Student: Which surface does this minibinder cover on its target, a YokU family protein from Neobacillus?

Target: MKIECEWCNSINVEQITDSVFWELPDGLRAIEIAKTPTYCCRDCDMIYQSEVIVKEIENHLYLIDCKQIGKVIAFEELMKIQKLLKKNYFDFSS

Starting binder: MSLEEALEKLEKLKDEPEGKRFFANLAKIFDKGDLSGNAKVEDVAVQAYRGRVEFFVRDPEGNPKVAISFDAKKDKADDFLEKLKERAKLLQ

The two are predicted to dock like this:
């Protein structure tokens, strides 16, 4: 399967993992997400996460209790954190 | 690390291969503001997505902090260092 660089459309793209920094939805602090699926383009030198991964991280962070996350968490562990919408969203009365 | 310390690192590194890569990627981020991407050098990182560009430094305990953010649709890469300098003066 051929992956094209989202920045320059090159097919010379390597799949790696890398740390990304991400501001939490409350805007009060940020975390490091280690071992995040990442692409490195050999032609334009951009390092980036696919749109799918970006949306997954963004959406997941809005749905979980981020207080349990320290300064760093691995991507796989982040995605295992249980979403709040089943339980805690309905506790929000107003 | 303070924003001033991060600025000093960037100024020192801008002629080095890693720093040149950082600023070239930063320019691409501002030019194509809708895309997500990263630029990192040493303890300094930029994360961009959906037109927001956030500049991260680490505090003394190693926690990432957003030191300043930019709007890629309104701000320009050429103004990056200047706006960092202005922000650093206001915070100090």

Tutor: It covers the target's strands around F21, W22 and M46, the loop bearing W7, and charged residues including D18, E32 and E58. All structures and outcomes here are computed, not measured. Each variant is built on and compared with the current lead, the best design so far.

Student: Does V41L in the binder tend to improve or spoil binding?

Tutor: It is predicted to improve it, and becomes the current lead. Neither side chain at this first-strand position touches the target steadily, so contacts don't explain the gain.

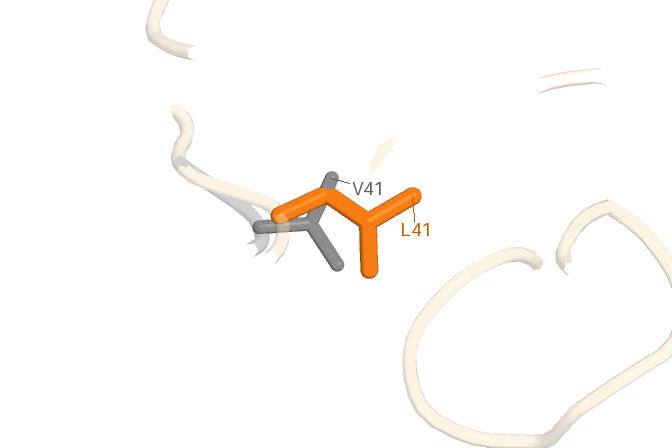
Binder mutation V41L, with the old side chain gray and the new orange; target residues, blue in close-ups, are too distant to appear. Throughout, dashed lines are the polar contacts of just the one model drawn; the text follows the consensus of the predictions, so the two can differ.

Student: Does D75E disrupt association with the target?

Tutor: No, predicted association is about the same, so D75 stays. This loop position keeps its negative charge and has no lasting target contact either way.

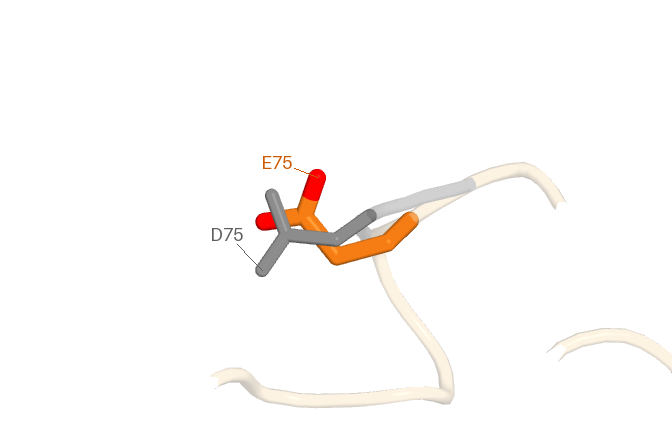
Binder mutation D75E, with no target residue near enough to draw.

Student: Are G37W, A45V and R58W together enhancing, neutral or detrimental for affinity?

Tutor: Strongly detrimental, by prediction. On the binder's strands, W37 lies against target W7 and M46, V45 still meets target F21, and W58 trades a salt bridge with target E32 for packing. Binder N38 gains contacts, but N25 and S36 lose hydrogen bonds and I29 leaves target M46. The added bulk may shift the binder, though no single mutation can be blamed.

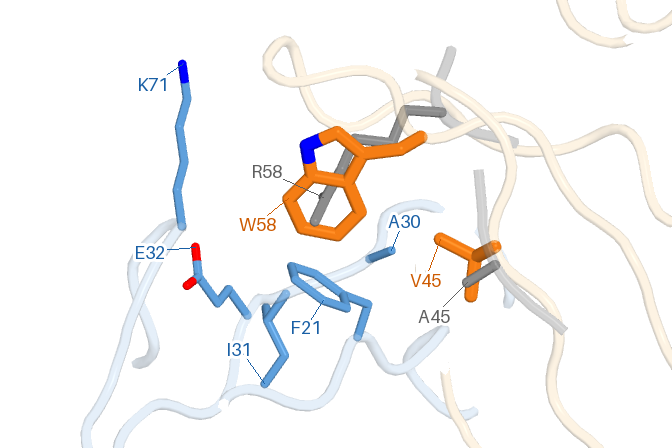
R58W and A45V near target F21, A30, I31 and E32, with the old binder laid onto the new pose.

Student: How would you characterise the impact of Q47L on the bound state?

Tutor: The modelled bound state is destabilised. On the binder's second strand, glutamine grazes target V20, F21 and Q49, while leucine rests against target W22. Despite that packing, this spot may prefer a polar group.

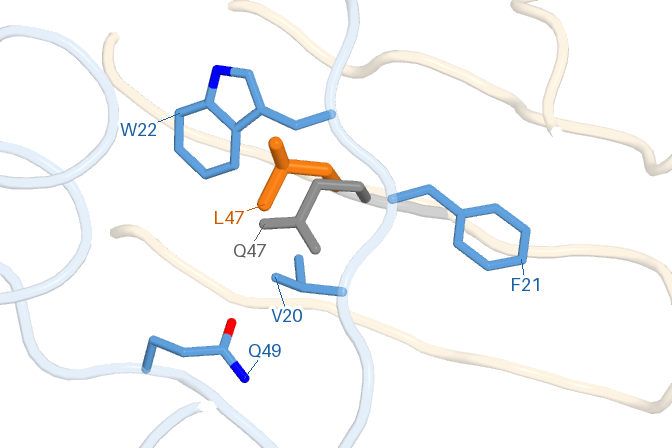
Q47L beside target V20, F21, W22 and Q49.

Student: Does F56L help or harm binding?

Tutor: It harms predicted binding. From the binder's third strand, phenylalanine spans target F21, W22 and A30, whereas leucine reaches only F21. A broad, flat ring probably covers this aromatic patch better.

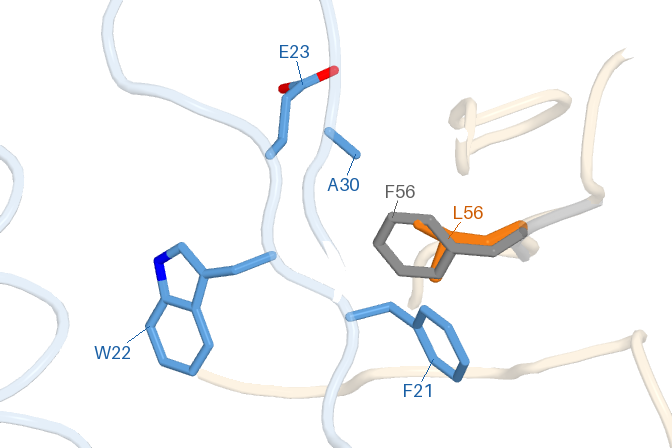
F56L beside target F21, W22, E23 and A30.

Student: Do L35A and S36Y disrupt association?

Tutor: Yes, in the model. In this binder loop, A35 still touches target W7. Y36 meets target V54, but the hydrogen bonds from position 36 to target W7 and Q49 disappear. Elsewhere, binder K32 gains a hydrogen bond and K28 loses one. The new packing may not repay the loop's lost bonds, though either mutation could be responsible.

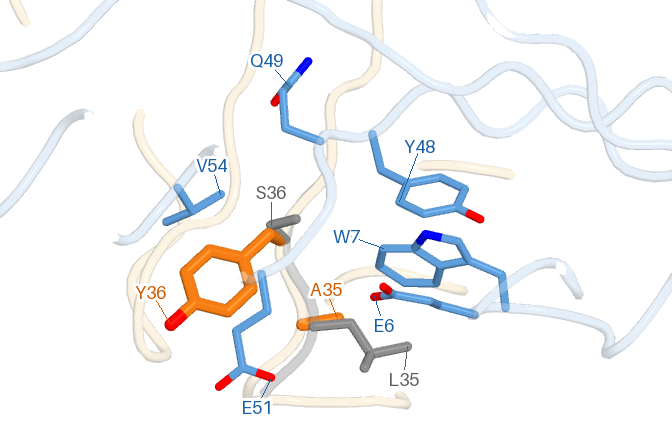
S36Y and L35A near target W7, Y48, Q49 and V54.

Student: How would you classify S36G, Q47F and E61Y for affinity?

Tutor: Detrimental, as computed. Binder G36 loses those same bonds to target W7 and Q49, F47 only brushes target F21, and Y61 keeps its loop's backbone bond to target K71. The rings seem to add little, and glycine may loosen its loop.

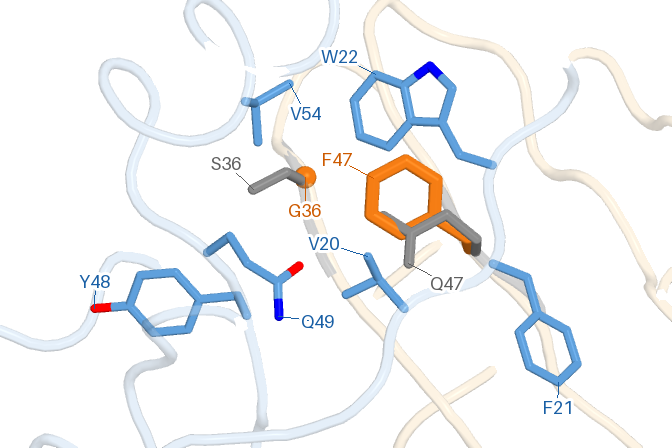
Q47F and S36G near target F21, W22, Y48 and Q49.

Student: What do R50E and G62W do to the bound state?

Tutor: They are predicted to destabilise it. Binder loop residue R50 pairs with target E58. Glutamate pairs with target K55 instead, but sits close to E58, where repulsion may cancel the benefit. On the binder's fourth strand, W62 hardly reaches target K71, much like glycine.

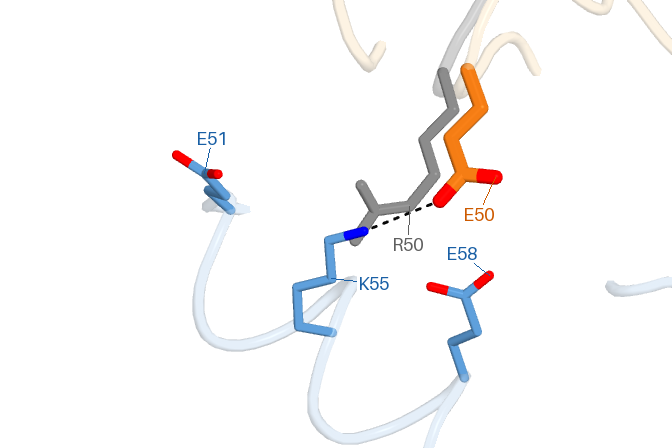
R50E beside target E51, K55 and E58.

Student: Do N25R, Q47N and K65N tend to improve or spoil binding?

Tutor: They improve predicted binding, and all join V41L in the current lead. On the binder's second helix, R25 keeps the hydrogen bond to target D45's backbone, adding a salt bridge to D45 and packing against target I47. Binder N47 lies against target V20 and hydrogen-bonds to the backbone of F21, while binder N65 has no steady contact. Either new polar pairing could contribute.

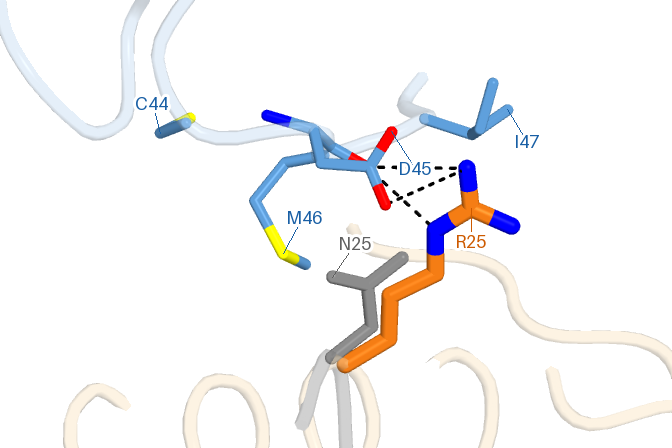
N25R beside target C44, D45, M46 and I47.

Student: Do N63Y and V66A disrupt association?

Tutor: No, modelled association is promoted, and both fourth-strand mutations are kept. Binder Y63 extends its contact from target K71 to V72. The smaller A66 eases away from target E23, which binder A67 now touches and hydrogen-bonds through its backbone. The strand may settle better, although binder R58 loses its salt bridge.

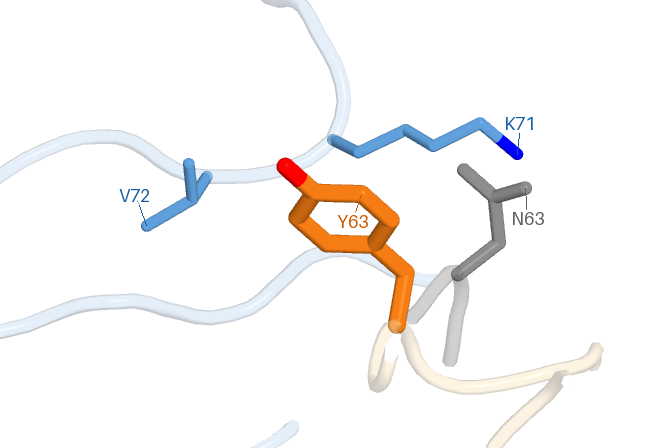
N63Y beside target K71 and V72.

Student: Are R25Q and Y49F enhancing, neutral or detrimental?

Tutor: Detrimental to predicted affinity. Binder Q25 loses the salt bridge with target D45 and the packing against target I47. On the binder's second strand, F49 retains tyrosine's contacts with target W22 and V54. The lost charge is a plausible cause, but the missing hydroxyl could matter too.

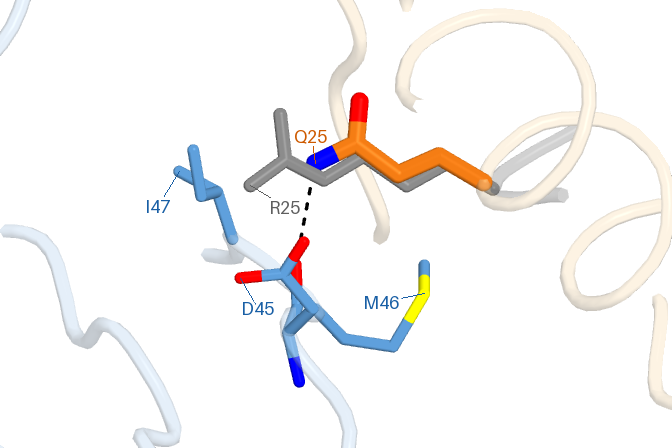
R25Q beside target D45, M46 and I47.

Student: How do Y49H, A66G and A67V affect the bound state?

Tutor: The computed bound state is destabilised. Binder H49 still meets target W22 and V54 and adds a hydrogen bond to E58. However, binder G66 only skims target A30, and V67 loses alanine's hold on target E23. Those losses may outweigh the new bond.

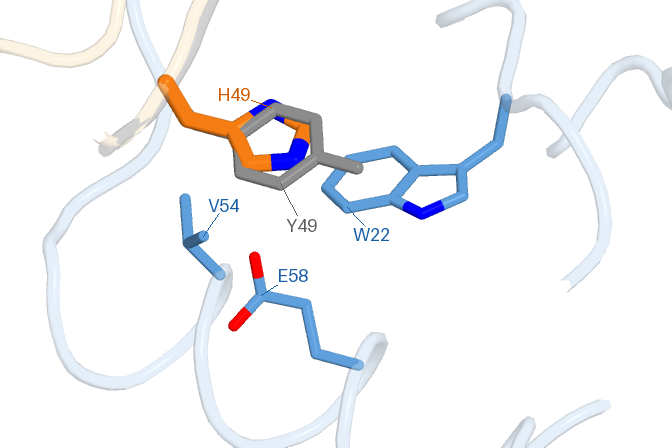
Y49H beside target W22, V54 and E58.

Student: Does Y49H with R21D improve or spoil binding?

Tutor: The pair is expected to spoil it. Binder H49 again bonds to target E58, but on the binder's second helix, D21 loses arginine's salt bridge to target D45, and R25 loses its own. An acid probably suits that acidic neighbour poorly. Y49H never appears alone, so its own effect is uncertain.

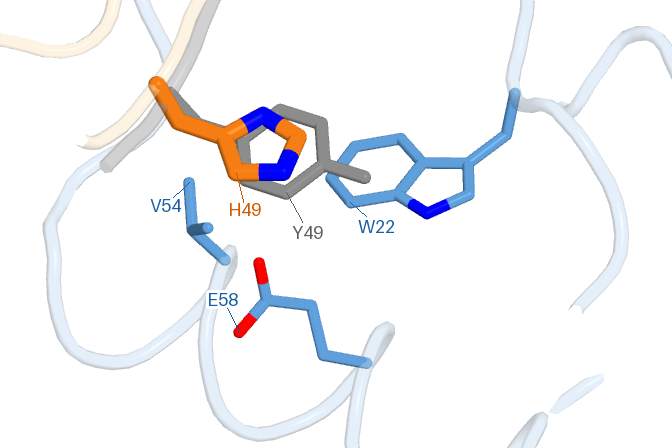
Y49H in the variant with R21D, beside target W22, V54 and E58.

Student: Does F55L disrupt association?

Tutor: No, predicted association is promoted, making this the current lead. Neither residue at this third-strand position holds a target contact, so the effect is presumably indirect. Binder R58 regains its bridge to target E32, E61 bonds to target K71, and P64 gains a backbone bond with target A30. Meanwhile, binder Y63 leaves target V72, and A67 leaves target E23.

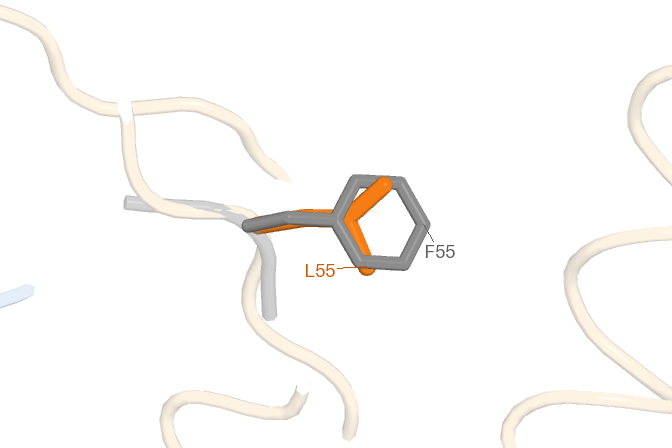
Binder mutation F55L, with no target residue near enough to draw.

Student: How would you classify L35A, Y63F and A66F for affinity?

Tutor: Detrimental, in the prediction. They keep their respective contacts with target W7, K71 and E23, and F63 adds target V72. Yet binder K32 and E61 lose hydrogen bonds, and N38 loses packing against target I47. The cost may lie in those wider adjustments.

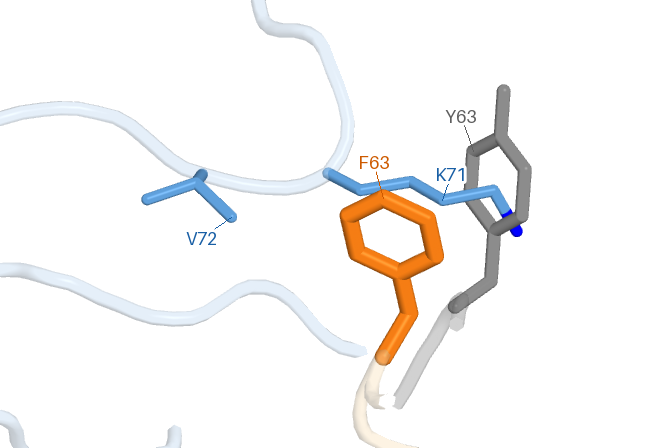
Y63F beside target K71 and V72.

Student: What is the impact of P64Y on the bound state?

Tutor: It is destabilised in the model. This fourth-strand proline nestles against target F21, A30, I31 and K71, with a backbone bond to A30. Tyrosine keeps only F21, suggesting that the site fits a compact residue.

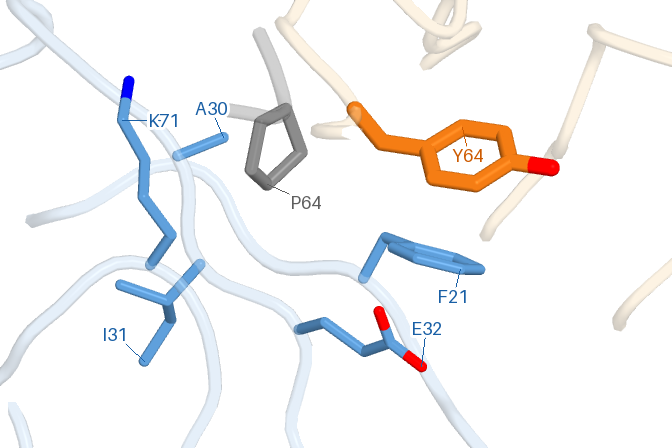
P64Y beside target F21, A30, I31, E32 and K71.

Student: Does K40Y tend to improve or spoil binding?

Tutor: It is predicted to spoil it. On the binder's first strand, tyrosine keeps the hydrogen bond to target S19 and adds packing against target F21 and I47, but gives up the salt bridge with target D18. The charge pair appears to be worth more.

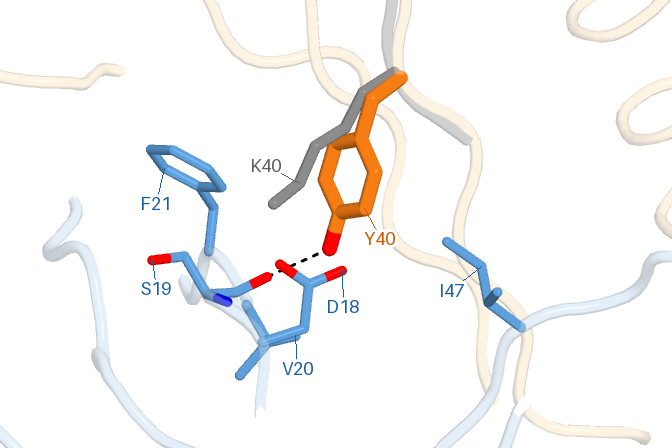
K40Y beside target D18, S19, F21 and I47.

Student: Which design is best overall?

Tutor: The one carrying N25R, V41L, Q47N, F55L, N63Y, K65N and V66A, whose predicted binding is far better than the starting design's.

Final binder: MSLEEALEKLEKLKDEPEGKRFFARLAKIFDKGDLSGNAKLEDVAVNAYRGRVELFVRDPEGYPNAAISFDAKKDKADDFLEKLKERAKLLQ

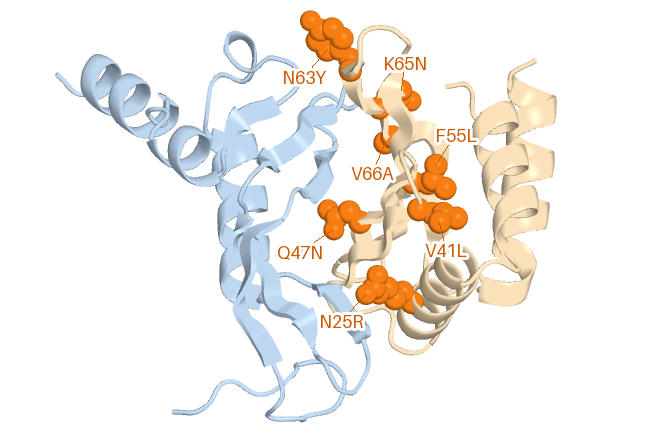
The final complex, with the target pale blue, the binder pale orange and side chains that differ from the start as orange spheres.

Student: What does this target want from a binder?

Tutor: The predictions favor nonpolar cover for its exposed hydrophobic residues. Binder K28, I29 and L35 gather around target W7, with the first two also meeting M46. Aromatic F56 and Y49 and compact P64 on the binder cover the target's F21 and W22 patch.

They also favor positive side chains opposite its acids: binder R21 and R25 for target D45, K40 for target D18, R50 for target E58, and R58 for target E32. Small polar residues at binder positions 36, 38 and 47 supply hydrogen bonds. Single mutations support K40, F56 and P64 most directly, while the rest relies largely on contacts and combined changes.

The predictions argue against trading salt bridges or hydrogen bonds for bulk, shrinking binder F56, enlarging P64 or making position 47 hydrophobic. They also favor leucine at binder positions 41 and 55, so residues without steady target contact deserve attention too.